# Nanobody changes at the surface of an LCCL domain-containing protein

A loop tryptophan, with a proline beside it, was the landmark of this site on the target, an LCCL domain-containing protein from Spirochaetia. All structures and binding effects here were computed rather than measured, and may be mistaken.

Target: MRIKWILPILSVVALAACGPKPIDVQCTDSVQKIKTMTEGKNEFAVKCPAGCGQGSIWGTDIYTTDSSICKAALHAGVIKQDGGKVSVELLPGQDSYEGSERNGVTTSSWPSYGSSFKVK

Starting nanobody: QVQLQESGGGLVQAGGSLRLSCAASGSITSKYSFGWYRQAPGKEREQVAGIASSGRTAYADSVKGRFTISRDNDTVYLQMNSLKPEDTAVYYCAAYDSSKKSVYGSEIYWGQGTQVTVSS

Computed backbone of the complex, before any changes:
């Protein structure tokens, strides 16, 4: 008995073709502040400047959309103090967000918010 | 439509107390959540305290133990104790319908703000 099938070369779904241009943001900008620039996409990239750590942020791994994107990226470990490109994925809101201290960044808890994001 | 009107701001000596009120009117429901934000000259607006429609609360680390948010029907309060000069800012009430959980969330309604000045 021979299992002889040519595995279909996986239909790997490449997320981005040539890599769309990241949205240039300031260190304190939130998803809410830039939402007209996302063109309704649920996933987009931003470019964080060096030296971010300012702004308010709520949550851990999943953050409120009024949190600073670049500070969330520092907290999550996606970027370091030299800044860089951050992929943002929008998520529905949660009924609680737990704060924490990670990567030198402290975030706060928040009781409920209508929309969320994560970074990668 | 939701309208928010803050009151209770003023000038107070360091170590003193103030109580802010936010009267909400219009199409408010029991499913609305509220937050207090503040903006000092030359700084970004930051979240101070929040209260979910469930009654859960959360605070920024800089105010924990000194500030208390509470709600009585359509009025939200911020009790501010042990005030410091760093608490000087315009304080804003915000509201949103926490039953709307979508990728972009519900619209946030803002009050006009009330000035708090803490002298040393």
């Amino acid at each position: 008995m021979r299992i002889k099938w040519i595995l279909p070369i996986l239909s790997v779904v490449a997320l981005a073709a040539c890599g769309p241009k990241p949205i240039d943001v300031q260190c304190t900008d939130s998803v809410q502040k830039i939402k007209t620039m996302t063109e309704g996409k649920n996933e987009f990239a931003v470019k964080c400047p060096a030296g971010c750590g300012q702004g308010s942020i709520w949550g851990t791994d999943i953050y409120t959309t009024d949190s600073s994107i670049c500070k969330a990226a520092l907290h999550a470990g996606v970027i370091k103090q030299d800044g860089g490109k951050v992929s943002v994925e929008l998520l529905p809101g949660q009924d609680s967000y737990e704060g924490s201290e990670r990567n030198g960044v402290t975030t706060s808890s928040w009781p409920s918010y209508g929309s969320s994001f994560k970074v990668k | 439509q939701v309208q928010l009107q803050e009151s209770g701001g003023g000038l107070v000596q360091a170590g003193g107390s103030l109580r802010l009120s936010c009267a909400a009117s219009g199409s408010i429901t029991s499913k609305y959540s509220f937050g207090w934000y503040r903006q000092a000259p030359g700084k970004e607006r930051e979240q101070v305290a929040g209260i979910a429609s469930s009654g859960r609360t959360a605070y920024a680390d800089s105010v924990k133990g000194r500030f208390t948010i509470s709600r009585d029907n359509d009025t939200v309060y911020l009790q501010m104790n042990s005030l410091k000069p760093e608490d000087t800012a315009v304080y804003y009430c915000a509201a949103y319908d926490s039953s709307k959980k979508s990728v972009y969330g519900s619209e946030i309604y803002w009050g006009q703000g009330t000035q708090v000045t803490v002298s040393s």

Numbering ran sequentially along each chain, not by an antibody scheme. The binder's CDR2 lay against that landmark pair, target Trp110 and Pro111, while CDR3 reached target Tyr113 and Leu90. Each mutant was made from the template, the best design up to that point.

## Glycine in place of Tyr96

Binder Tyr96, in CDR3, rested on target Ser112 and Tyr113 and hydrogen-bonded to their backbone. Glycine was predicted to weaken binding greatly. No reliable complex emerged, probably because the ring and hydroxyl had helped seat CDR3.

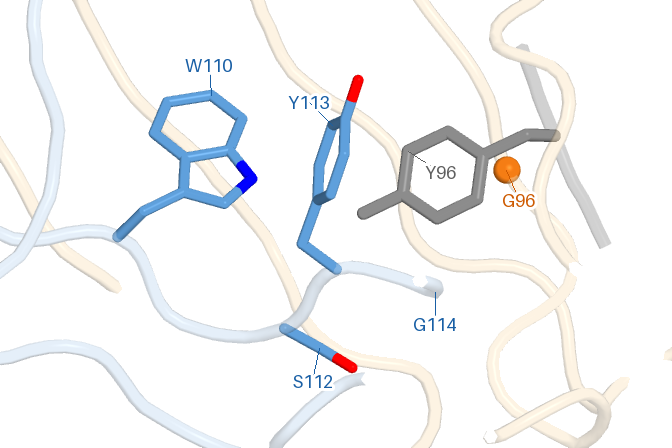
Glycine (orange) in place of binder Tyr96 (gray), with target Trp110, Ser112 and Tyr113 (blue). These views use one predicted model apiece and draw its polar contacts as dashes; the text follows the consensus of the predictions, so the two can differ.

## Phenylalanine in place of Val103, alanine in place of Ile108

In CDR3, Val103 touched target Asn42 and Leu90, and Ile108 touched target Gln32 and Tyr113. The mutant was modelled as roughly affinity-preserving and was not kept. Phe103 also reached target Leu91 and Pro92, while Ala108 made no lasting contact. The effects may have cancelled, or both been small.

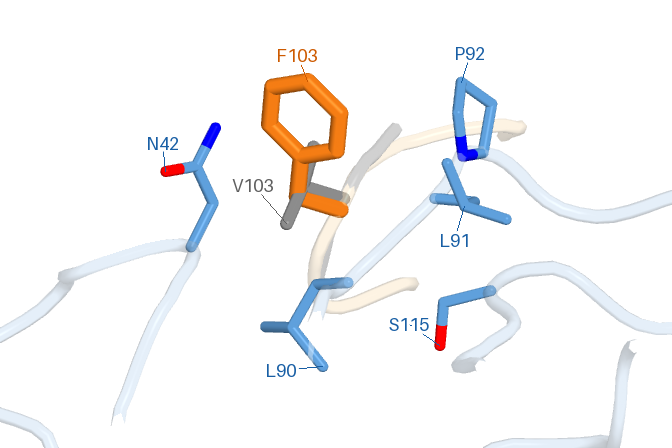
Phenylalanine in place of Val103, with target Asn42, Leu90 and Pro92.

## Glutamate in place of Gly50, serine in place of Ala58

In CDR2, Gly50 grazed target Trp110 and Pro111, and Ala58 leaned on both. Introducing these changes sharply lowered predicted affinity. The binder could not be placed reliably; repulsion between glutamate and target Asp66 was plausible, as was a poor match between serine and nonpolar rings.

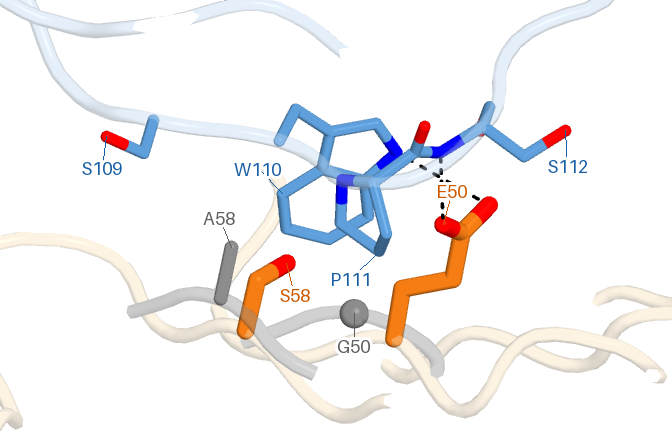
Glutamate and serine in place of Gly50 and Ala58, with target Trp110 and Pro111.

## Tryptophan in place of Ser98

Consider Ser98 in CDR3, which only brushed target Ser112. Tryptophan hurt predicted binding. The resulting complex was uncertain, perhaps because the large indole lacked room.

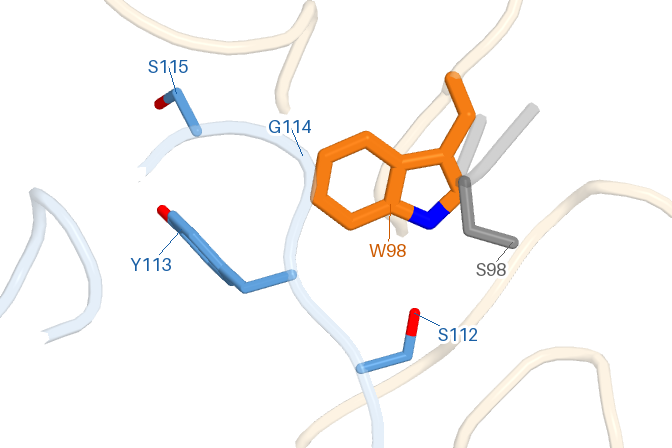
Tryptophan in place of Ser98, overlaid on the template's pose, with target Ser112 and Tyr113.

## Phenylalanine in place of both Ala58 and Val103

Binder Ala58 met target Trp110 and Pro111; binder Val103 met target Asn42 and Leu90. The mutant was predicted to associate less readily than the template, and gave no dependable structure. Phe103 had been tolerated earlier, so crowding by Phe58 seemed likelier, though neither change was tested alone.

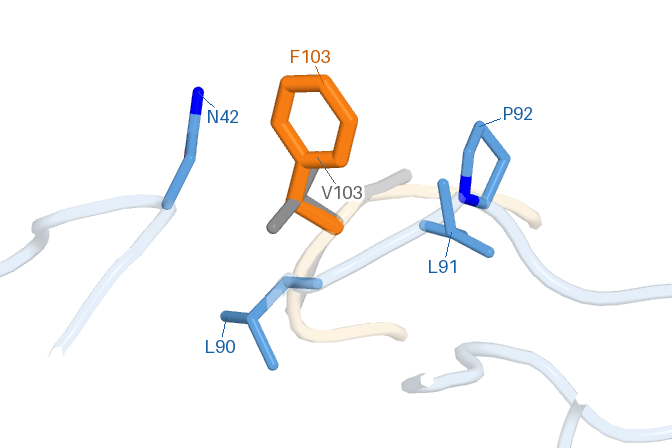
Phenylalanine in place of Val103, with target Asn42, Leu90 and Leu91.

## Threonine in place of Tyr96

This change removed the binder's ring from target Ser112 and Tyr113. It weakened predicted binding and left the placement unresolved. Threonine's hydroxyl sits near the backbone, so, like glycine, it probably lacked tyrosine's reach.

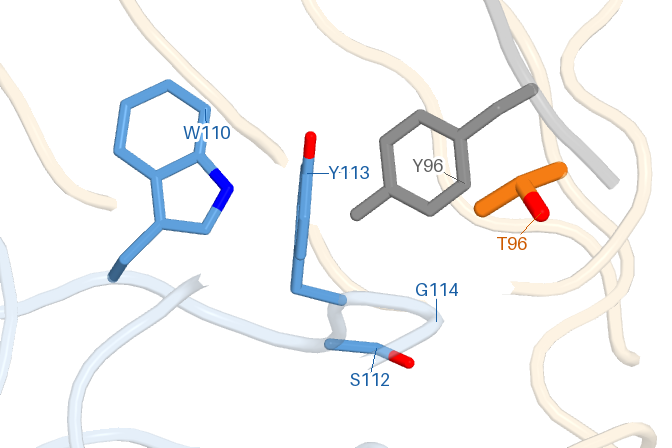
Threonine in place of Tyr96, with target Ser112 and Tyr113.

## Arginine in place of Gly50

Lacking a side chain, binder Gly50 scarcely met target Trp110 and Pro111. The arginine mutant was modelled as affinity-enhancing and became the template.

Arg50 lay against target Trp58 and Trp110 and formed a salt bridge with target Asp66. The binder shifted: its Ala52 and Arg56 gained contact with Trp110, while framework Tyr37 lost its hydrogen bond to Asp66 and Gln47 left both tryptophans. A long cationic side chain likely suited this patch because it could cover aromatic rings while pairing with a carboxylate.

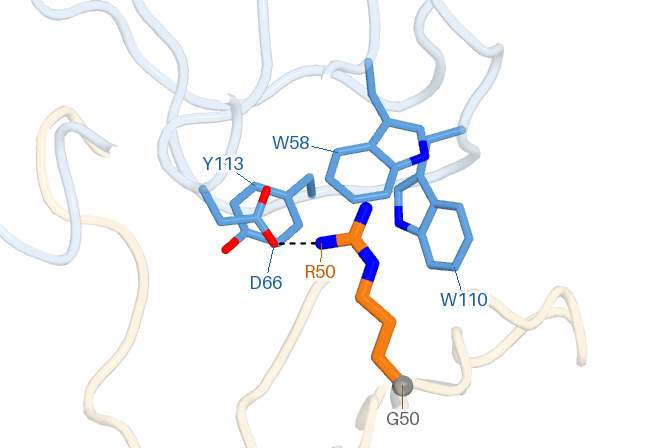
Arginine in place of Gly50, the old binder overlaid on the new pose, with target Trp58, Asp66 and Trp110.

## Methionine in place of Arg50, asparagine in place of Arg56

Binder Arg50 engaged target Asp66 and both tryptophans; binder Arg56 covered target Trp110 and Pro111 and hydrogen-bonded to the Ser109 backbone. Introducing the pair lowered computed affinity. Met50 retained only Trp110, and Asn56 only Pro111. The lost salt bridge and asparagine's shorter reach could both have mattered.

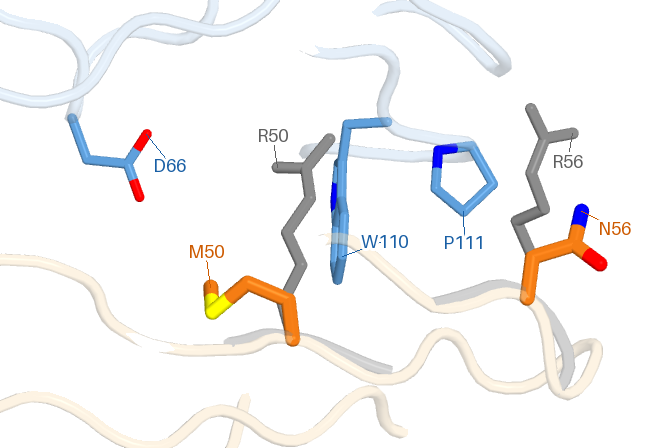
Methionine and asparagine in place of Arg50 and Arg56, the old binder overlaid on the new pose, with target Asp66, Trp110 and Pro111.

## Phenylalanine in place of Ala52

Take Ala52 in CDR2, which sat against target Trp110 and Pro111. Phenylalanine badly hurt predicted binding. No convincing complex formed, suggesting that a space fitting a methyl could not accept a ring.

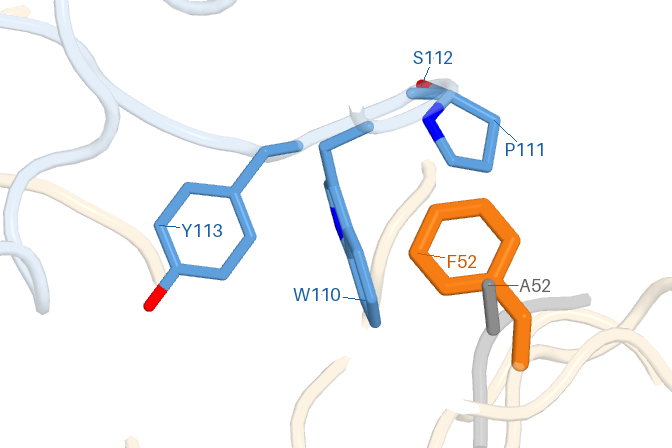
Phenylalanine in place of Ala52, with target Trp110 and Pro111.

## Threonine in place of both Ala58 and Ser102

Binder Ala58 now touched target Trp58 and Trp110, and Ser102 in CDR3 shared a backbone hydrogen bond with target Gly114. The mutant was expected to associate less readily than the template. Both threonines preserved those interactions, so the contacts did not explain the loss.

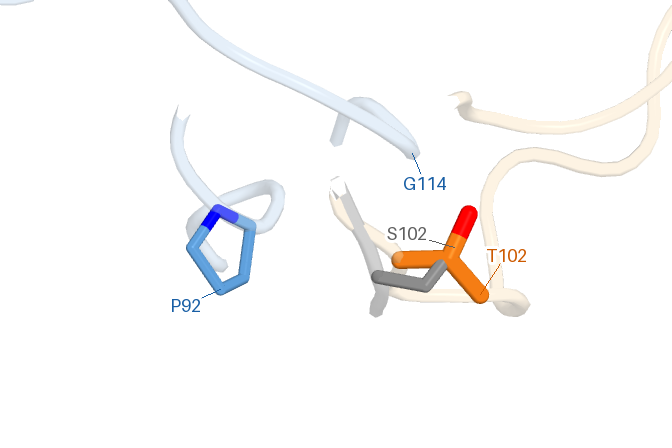
Threonine in place of Ser102, with target Pro92 and Gly114.

## Phenylalanine in place of Tyr104

Tyr104 in CDR3 nestled against target Lys35, Gly40 and Leu90, hydrogen-bonding to Asn42 and the Gly40 and Lys41 backbone. Phenylalanine left predicted binding about unchanged and was not kept. It lost those hydrogen bonds but still lay against Gly40 and Leu90, suggesting that the ring mattered more than the hydroxyl.

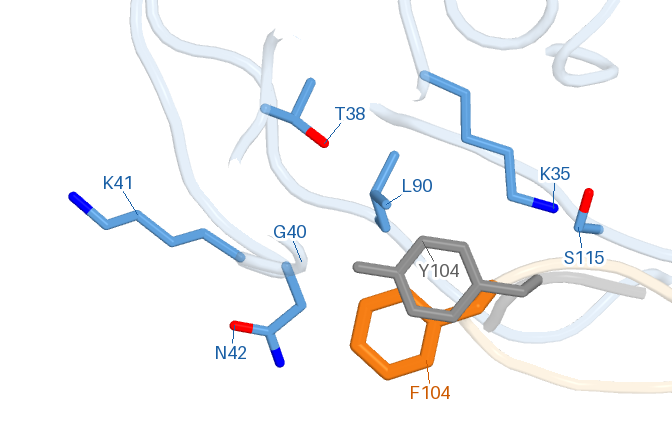
Phenylalanine in place of Tyr104, with target Lys35, Gly40 and Leu90.

## Lysine in place of Arg50, histidine in place of Val103

Binder Arg50 spanned target Trp58, Trp110 and Asp66, while binder Val103 touched target Leu90 and Leu91. The mutant was modelled as strongly affinity-enhancing and became the template.

Lys50 kept the salt bridge and both tryptophan contacts, and His103 added target Asn42 and Pro92. Binder Tyr37, Gln47 and Tyr104 gained hydrogen bonds to target Gln32, Asp66 and Thr38, respectively. A slimmer cation and a broader ring may together have improved the fit, but their contributions could not be separated.

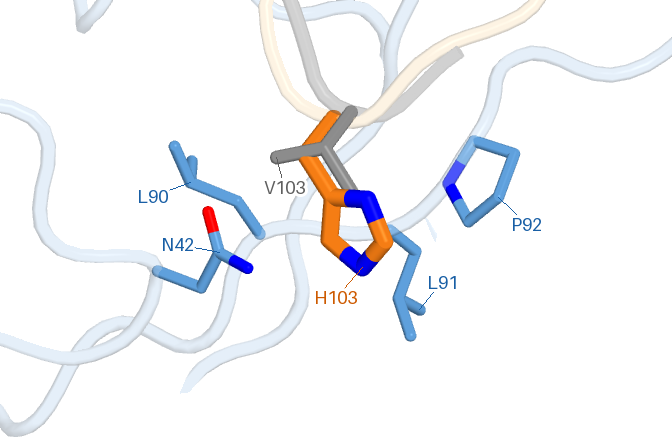
Histidine in place of Val103, with target Asn42, Leu90 and Pro92.

## Threonine in place of Ile108

Binder Ile108 touched target Gln32. Introducing threonine kept predicted affinity about level, and the template stayed. Thr108 had no consistent partner, so that contact probably contributed little.

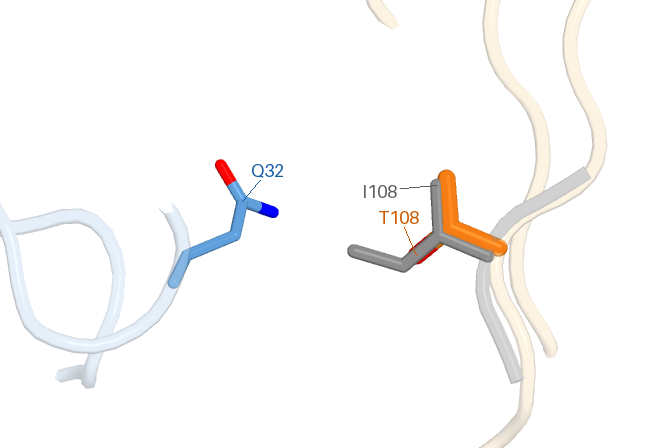
Threonine in place of Ile108, with target Gln32.

## Tyrosine in place of Lys50, phenylalanine in place of His103

Turn to binder Lys50, beside target Asp66 and the tryptophans, and binder His103, against target Asn42 and Leu90 through Pro92. These changes severely hurt predicted binding, leaving no trustworthy arrangement. Given the earlier tolerance of Phe103, the bulky, uncharged Tyr50 was the likelier cause, though unproven.

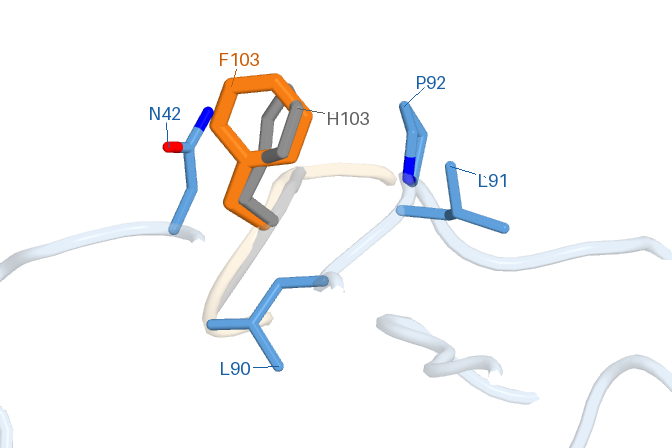
Phenylalanine in place of His103, with target Asn42, Leu90 and Pro92.

## Leucine in place of Tyr104, glutamine in place of Ile108

Binder Tyr104 sat among target Lys35, Thr38, Gly40, Lys41 and Leu90, and binder Ile108 beside target Gln32. The mutant was predicted to associate less readily than the template. Gln108 hydrogen-bonded to Gln32, but Leu104 made only a backbone hydrogen bond to Lys35. Leucine probably could not reproduce the flat ring's packing.

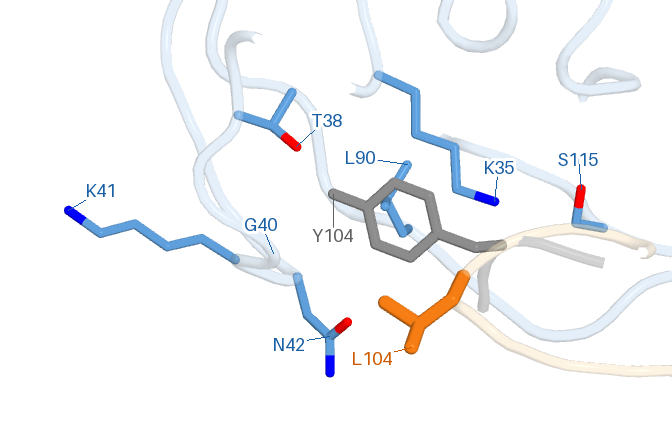
Leucine in place of Tyr104, with target Lys35, Gly40 and Leu90.

## Lysine in place of Tyr104, glycine in place of Ile108

These changes replaced the same binder ring near target Leu90 and the side chain on target Gln32. They greatly weakened predicted binding. Lys104 only hydrogen-bonded to the target's Gly40 backbone, Gly108 found no stable contact, and binder Tyr37 lost Gln32. The missing ring, added charge near target lysines and glycine's flexibility were all possible causes.

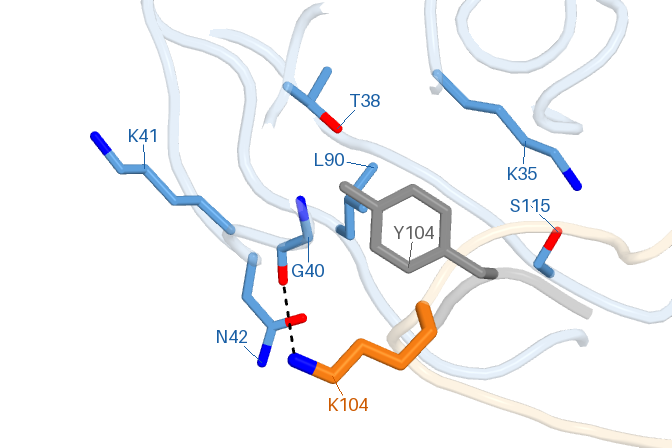
Lysine in place of Tyr104, with target Lys35, Gly40 and Lys41.

## Arginine in place of Ser54

Ser54 in CDR2 just skimmed target Pro111. The mutant was modelled as roughly affinity-preserving and was not kept. Arg54 found no steady partner, probably because it lay at the interface's rim.

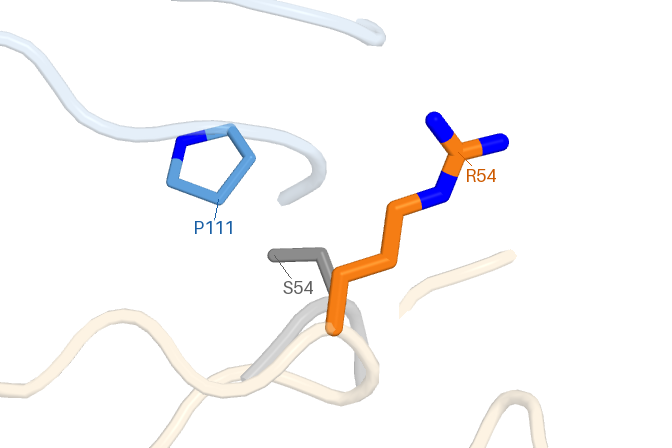
Arginine in place of Ser54, with target Pro111.

## What this target wanted from a binder

The best design carried lysine in place of Gly50 and histidine in place of Val103. Its interface was confidently modelled, and its predicted binding far exceeded that of the starting nanobody.

Best design: QVQLQESGGGLVQAGGSLRLSCAASGSITSKYSFGWYRQAPGKEREQVAKIASSGRTAYADSVKGRFTISRDNDTVYLQMNSLKPEDTAVYYCAAYDSSKKSHYGSEIYWGQGTQVTVSS

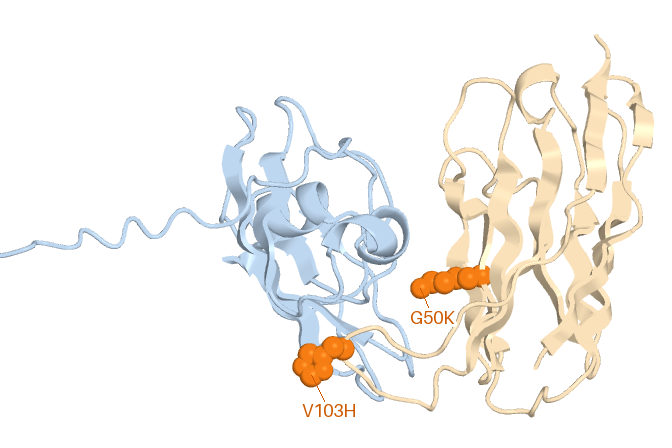
The whole complex, with the target pale blue, the binder pale orange and the changed side chains as orange spheres.

The predictions favored a long, positive side chain at binder position 50, lying against target Trp58 and Trp110 and pairing with Asp66. Around it, they favored small alanines at 52 and 58 and retaining Arg56. In CDR3, they favored tyrosine at 96 against target Tyr113, histidine at 103 (tested only alongside Lys50) against target Leu90 through Pro92, and an aromatic ring at 104. Binder Lys101, never varied, paired with target Asp95, and the backbone of binder Ser102 bonded to target Gly114.

Binder positions 54 and 108 tolerated some change without predicted gain. The predictions argued against shortening Tyr96 or putting bulky rings at 52 or 98. Less certainly, because the changes came in pairs, they also disfavored enlarging Ala58, removing the ring at 104, and placing an acidic or neutral residue at 50.